# Designing a minibinder for a clostridial RNA methyltransferase

Our target is a ribosomal RNA small subunit methyltransferase from Clostridia, or possibly one domain of it. Its site spans helices, strands and loops, mixing aromatic rings and prolines with charged side chains.

Target sequence: MITTREMLFALPGLELSLEIVANVEELVTDPEDDDQIPYWAELWPAARGLARYIWERIDFQGGTVLELGAGLGLPGLVAACKGGRVTFTDYKPESLEIIARNAARNGIKNFSCLLADWRDFRAEQCFDWIIGSDVLYNPALNPYVTGVLQSSLKPGGQLIFAHPSRPVTLEYLKGLIASWGLREERHSIRVLVGEPGVPEFHLSVDIHHLYQEKQQR

Starting binder, 69 residues: MKKLTEKEKIKRIVDKKMLKFYAEGMLNVISPENLEYYVEKFHFYLERLSEEDVKEVIEEVKKEKEEQQ

Modelled complex:
Amino acid sequence: MITTREMLFALPGLELSLEIVANVEELVTDPEDDDQIPYWAELWPAARGLARYIWERIDFQGGTVLELGAGLGLPGLVAACKGGRVTFTDYKPESLEIIARNAARNGIKNFSCLLADWRDFRAEQCFDWIIGSDVLYNPALNPYVTGVLQSSLKPGGQLIFAHPSRPVTLEYLKGLIASWGLREERHSIRVLVGEPGVPEFHLSVDIHHLYQEKQQR
Amino acid sequence: MKKLTEKEKIKRIVDKKMLKFYAEGMLNVISPENLEYYVEKFHFYLERLSEEDVKEVIEEVKKEKEEQQ
């Protein structure tokens, strides 16, 4: 059972009440195991930026959405509010538990959770959209993410990735765009990070919205 | 001088890994406005750790940066 505290995520016209992990030590039994380090439990700037982009720009029209490396699930929760049928995926079962609690506390019912490792990823369907915040940070794992995209994205489907201007992510996306022949819309979204009533910091989150180019015949 | 509980040892190790994460962020940031975020988060974790822990993390980051070059 994960002990949590409450946090509010707000945009013009949207408020989500989120549970976040209160005691990270409850998640770790072997601190020398890097896989136990609870990076997933942080509400990262990239997730905030992706959530804002989705809220302001996207209407999923009932389409299916896969959120990779969902963590606390904020972008996918917003996608559900914008008409997406969301499957949240993460390899940490604790992440999916928190996501289900956050969906419930915000009245979001139409979603699925998929416990999966990118290195052995299997989904029973393909998706109209694949989204991810800060999931392209590790060059050793990025080829496996490519495998997930190849097996899970519908023909004509769209990708949206967010990150805080990481060189490794930019390099990966440049390669993906070139090899798949994708059209890219790039955006820079400013986000506020910090707690209510305390000075906030602004930072920029890069958004890469990717589509297949239409071929002229 | 008190011995750390198991929970305190775990929290210390997690804080050290977070300090390292933000130190790497400061070294690799492209956008000037994002630097302020990484600096503030680095200071947050730095203040939670002993001087010895901070030195260890900084040496790890320096060593890894040199190996990448």

Every structure and outcome here comes from computation, not experiment. Each mutant carries replacements in the binder and faces the incumbent, the best design so far.

## The edges of the interface

Is Ile13Glu + Glu40Lys likely to strengthen binding?

Result: No, it is predicted to be neutral, and the starting design stays. On binder helix 1, Glu13 still meets target Pro31 but sits near the like charge of target Glu32. On helix 2, Lys40 lies against target Phe201, as the glutamate does. Both replacements may matter little, or their effects may cancel.

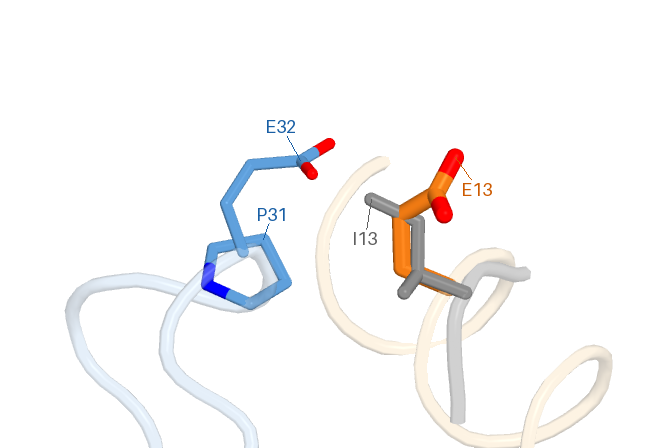
Ile13Glu beside target Pro31 and Glu32, with the old side chain gray, the new one orange and target residues blue. Only one of the repeated predictions is pictured each time, with dashes for its possible hydrogen bonds; the description keeps to bonds found in a majority of the models.

Is Asn28Glu predicted to improve on the incumbent?

Result: No, they are roughly equal, so we set it aside. Binder Asn28 grazes target Pro167, and the glutamate also brushes target Arg166 without forming a salt bridge. A nearby opposite charge seems insufficient here.

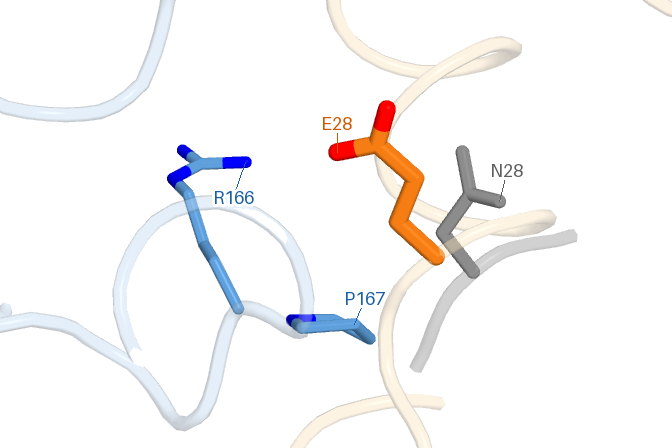
Asn28Glu near target Arg166 and Pro167.

## Helix 1 and the following loop

After Met18Phe + Tyr22Leu, does the binder hold the target more or less avidly?

Result: More avidly, by prediction, and this becomes the incumbent. Binder Met18 touches target Tyr39 and Trp44, whereas Phe18 nestles among target Val24, Ile37, Pro38 and Tyr39. Binder Leu22 keeps the tyrosine's contact with target Trp44. A rigid ring plausibly fills that hydrophobic patch better, although we cannot credit either replacement separately.

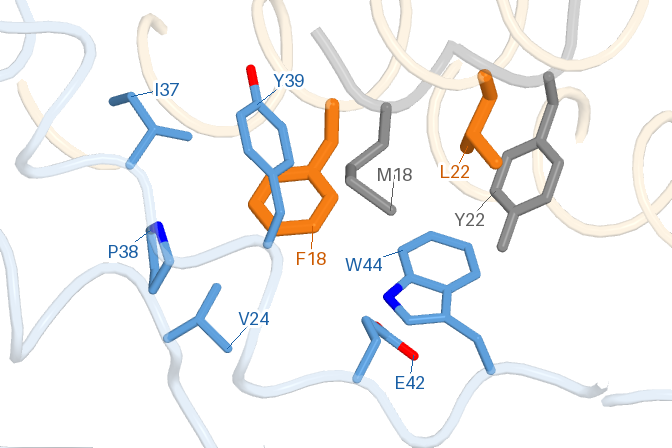
Met18Phe + Tyr22Leu among target Val24, Ile37, Pro38, Tyr39 and Trp44.

Would swapping the incumbent for Ile30Leu improve our binder?

Result: No, it is a computed lateral move, and we keep Ile30. In the binder's loop, leucine retains target Pro167 and adds Ser165, but the two similar side chains apparently serve equally well.

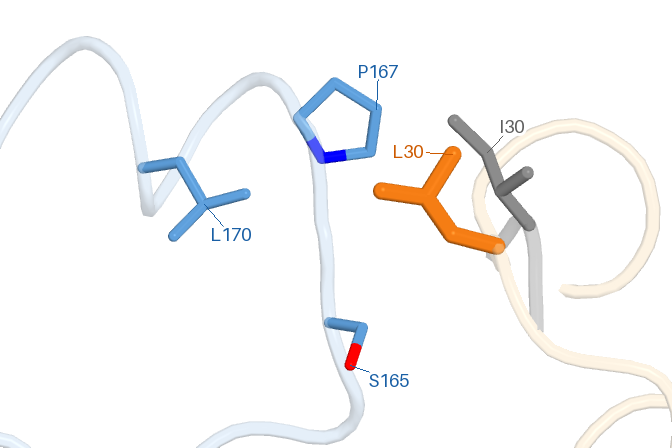
Ile30Leu near target Ser165, Pro167 and Leu170.

What is the binding consequence of Val14Trp?

Result: Sharply reduced predicted binding, so Val14 stays. This small binder residue rests against target Glu25 and Val28, where an indole may be too bulky. The mutant cannot be placed reliably, so crowding remains an inference.

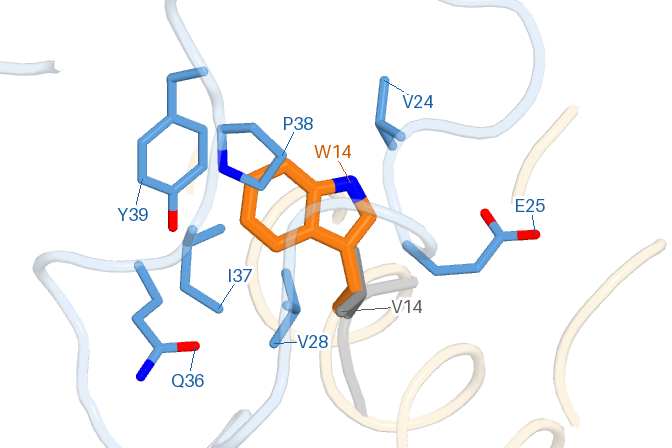
Val14Trp laid onto the earlier design's pose, near target Val24, Glu25, Val28 and Pro38.

Is Phe18Val + Phe21Leu likely to tighten binding?

Result: No, it is predicted to weaken it greatly, and both rings stay. Binder Phe18 occupies the patch around target Ile37, while binder Phe21 meets target Tyr39 and Trp44. With smaller side chains, no dependable arrangement emerges, perhaps because too little hydrophobic surface is covered.

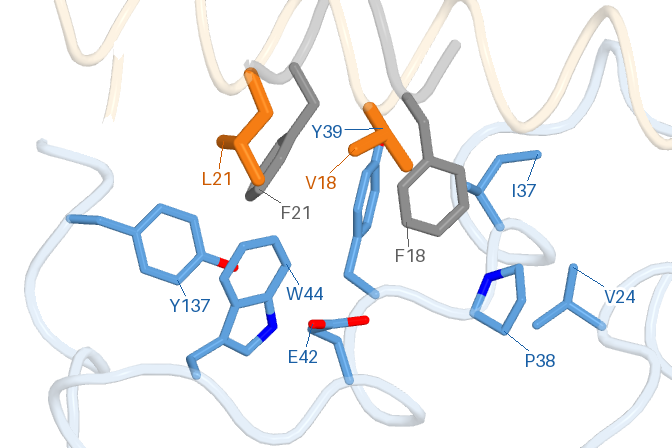
Phe18Val + Phe21Leu near target Val24, Ile37, Tyr39 and Trp44.

## The contact faces of both helices

Do the predictions put Glu40Phe ahead of the incumbent?

Result: Yes, it is an improvement, and we carry it forward. Binder Glu40 touches only target Phe201, while the ring also reaches target Val198 and Pro199. This nonpolar surface seems to suit phenylalanine better than glutamate or the lysine tried earlier.

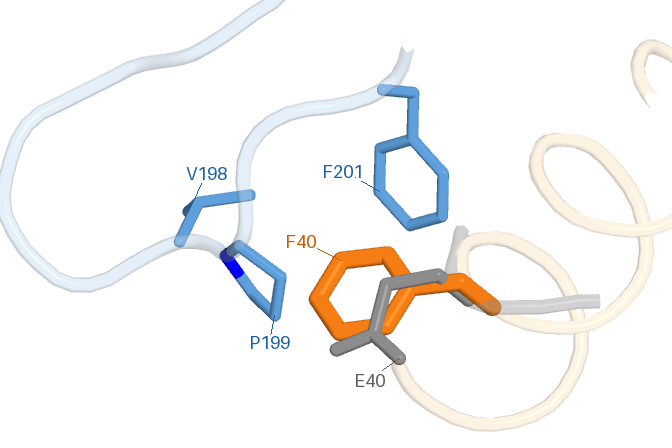
Glu40Phe beside target Val198, Pro199 and Phe201.

After Phe21Glu, is binding more or less avid?

Result: Less avid, as modelled, so Phe21 stays. The glutamate still touches target Tyr39 and Trp44, and trades target Tyr137 for a salt bridge to Arg166. Meanwhile, binder Lys17, Phe18 and Leu22 each lose an interaction. The charge pair apparently cannot make up for removing a ring from aromatic surroundings.

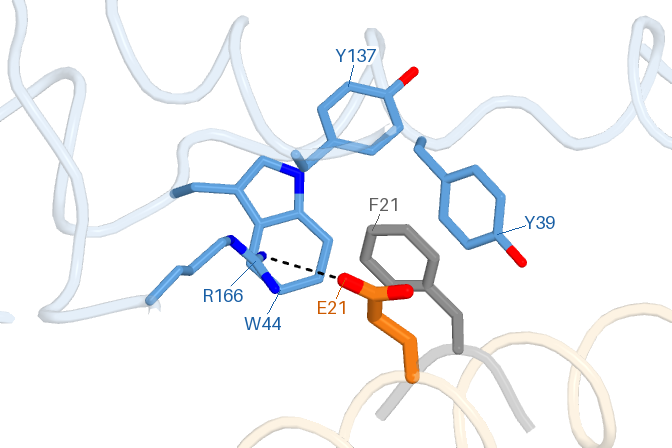
Phe21Glu among target Tyr39, Trp44, Tyr137 and Arg166.

Would trading the incumbent for Lys17Arg + Tyr38Ala help?

Result: No, it is a large predicted setback, and we decline it. Binder Lys17 forms a salt bridge with target Asp34 and touches Ile37. Binder Tyr38 leans on target Pro164 and hydrogen-bonds to Arg166. The mutant has no trustworthy placement, and either arginine's different shape or the missing phenol could be responsible.

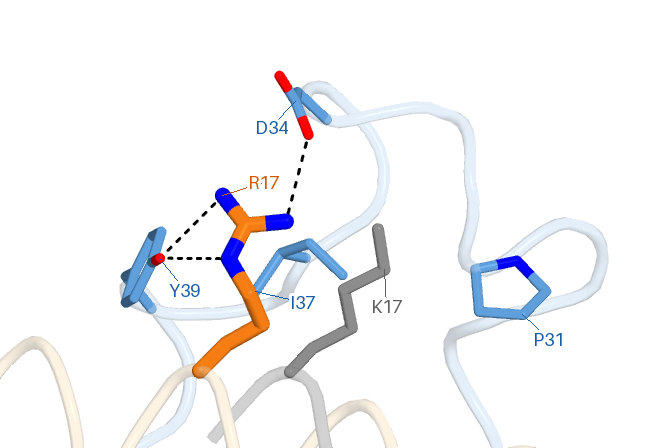
Lys17Arg near target Pro31, Asp34, Ile37 and Tyr39.

What does Tyr37Met do to binding?

Result: Computed binding falls steeply, so Tyr37 stays. This binder ring lies among target Pro45, Val193, Phe201 and Leu203. A slender, flexible methionine probably cannot replace its broad face, though the mutant's position is too uncertain to inspect.

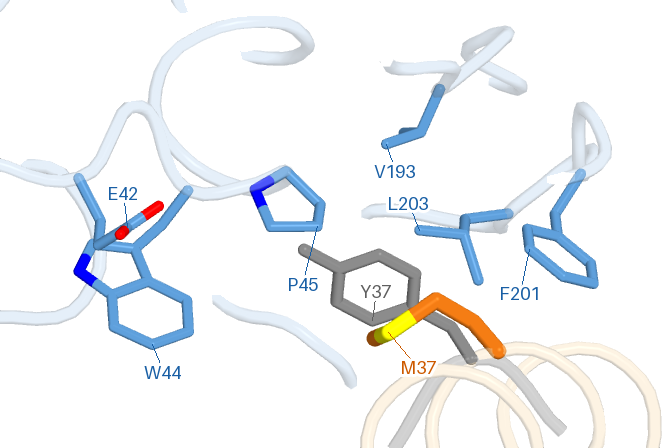
Tyr37Met among target Pro45, Val193, Phe201 and Leu203.

Should we expect Ile10Trp + Ile30Leu to strengthen binding?

Result: No, weaker binding is predicted, and the incumbent stands. Binder Trp10 keeps target Val28 and Pro31 and adds Thr29. Binder Leu30 keeps target Ser165 and Pro167 but lacks the backbone hydrogen bond that Ile30 now makes to that serine. The lost bond or tryptophan's bulk might explain the decline.

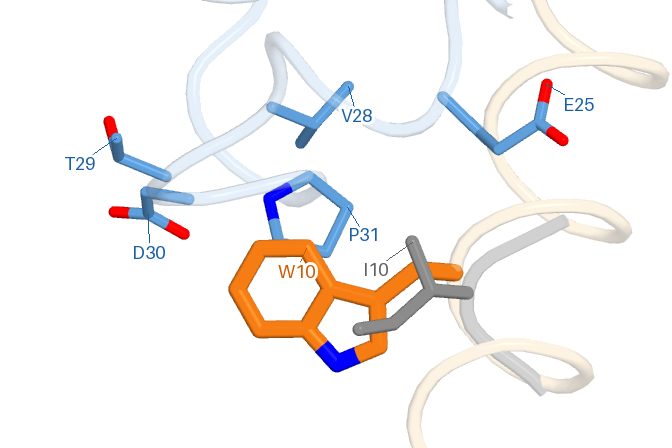
Ile10Trp near target Val28, Thr29 and Pro31.

Is Phe18Met + Lys41Phe predicted to be an improvement?

Result: No, it is a long step backward, and we keep neither replacement. The pair removes the ring beside target Ile37 and Tyr39, along with binder Lys41's salt bridge to target Glu42, and yields no reliable complex. Since the starting design docks with Met18, the lost charge is a suspect, but it is not tested alone.

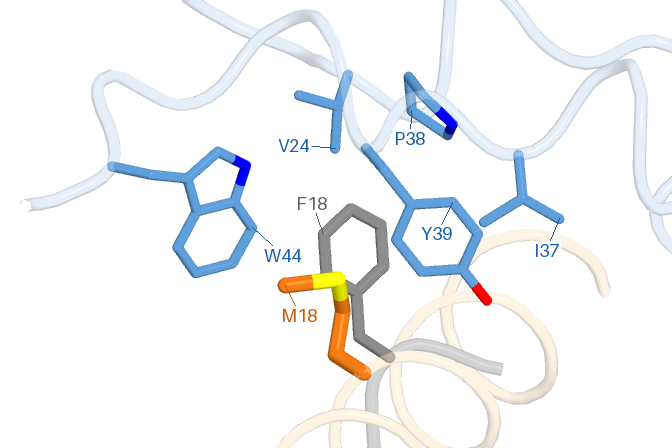
Phe18Met among target Val24, Ile37, Pro38, Tyr39 and Trp44.

## Where helix 1 meets the loop

With Gly25Ile, does the binder bind more or less avidly?

Result: More avidly, the computation suggests, giving a new incumbent. Binder Gly25 only skims target Arg166, whereas isoleucine settles against target Pro164. Binder Phe18 gains target Trp44, although binder Ile30 loses target Ser165. The side chain may fill empty space, and replacing glycine may also steady the helix.

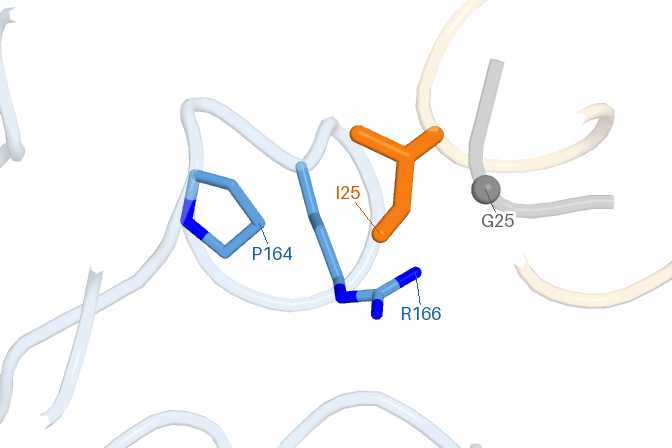
Gly25Ile beside target Pro164 and Arg166.

Would switching to Asn28Glu + Ile30Leu improve our binder?

Result: Yes, an improvement is predicted, and we adopt both. Like the asparagine, binder Glu28 touches target Pro167, but it adds a salt bridge to Arg166. Binder Val29 gains target Pro164 and Arg166, and binder Ile25 shifts to target Trp44. Binder position 30 has no lasting contact before or after. Each replacement is neutral alone in an earlier design, so the benefit may depend on their pairing or on intervening changes such as Gly25Ile.

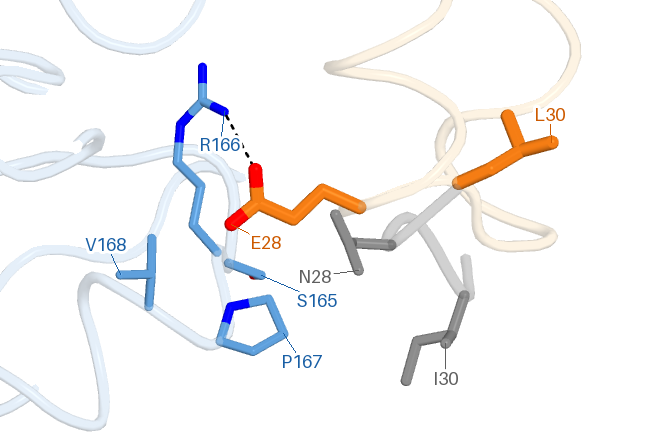
Asn28Glu + Ile30Leu near target Ser165, Arg166, Pro167 and Val168.

## Around target Pro31 and Leu203

How does Ile10Phe + Asn34Met affect binding?

Result: Predicted binding is reduced, and the incumbent holds. Binder Phe10 adds target Thr29 to Val28 and Pro31, while binder Met34 adds target Pro45 and Pro164 to Leu203. Elsewhere, some contacts form and others break, including binder Phe18's with target Val24. The contacts do not clearly explain the decline.

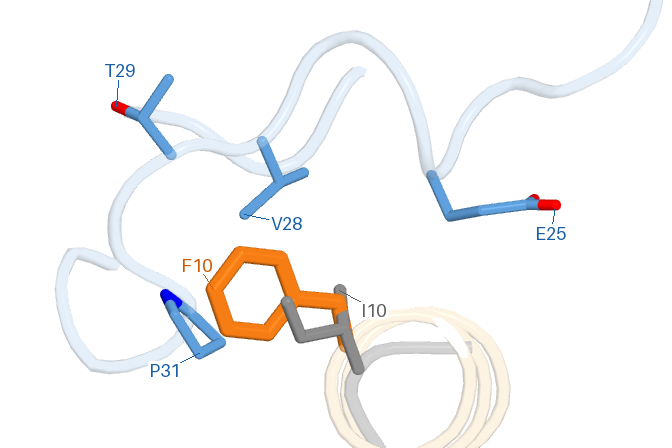
Ile10Phe near target Glu25, Val28, Thr29 and Pro31.

Is Ile13Tyr + Lys17Ile likely to strengthen binding?

Result: No, much weaker binding is expected, so we leave both behind. Binder Tyr13 still touches target Pro31 and adds a hydrogen bond to its backbone. Binder Ile17 keeps target Ile37 and gains Tyr39, but forfeits the salt bridge to Asp34. That loss is a plausible cause, though the tyrosine may contribute.

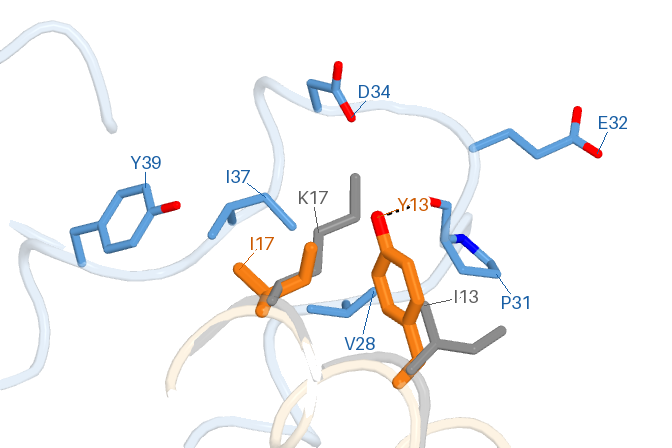
Ile13Tyr + Lys17Ile near target Pro31, Asp34, Ile37 and Tyr39.

## The whole interface

The best design overall carries Met18Phe + Tyr22Leu + Gly25Ile + Asn28Glu + Ile30Leu + Glu40Phe. It is predicted to bind far better than the start, with a confidently modelled interface.

Final sequence: MKKLTEKEKIKRIVDKKFLKFLAEIMLEVLSPENLEYYVFKFHFYLERLSEEDVKEVIEEVKKEKEEQQ

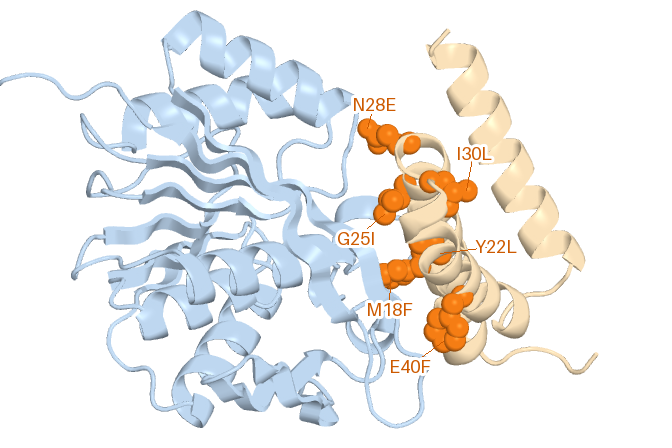
The final complex, with the target pale blue, the binder pale orange and side chains that differ from the start as orange spheres.

So what does this target want? The predictions favor aromatic rings on its hydrophobic patches: binder Phe18 and Phe21 around target Tyr39, and binder Tyr37 and Phe40 around target Phe201. They favor aliphatic side chains at binder positions 10, 14 and 25. The preferred design also pairs binder Lys17, Glu28 and Lys41 with target Asp34, Arg166 and Glu42, respectively, though support for these charges comes from paired replacements.

The predictions argue against tryptophan at binder position 14, glutamate at 21 and methionine at 37. More tentatively, they discourage large rings at 10, shrinking Phe18 or Tyr38, and replacing either salt-bridging lysine.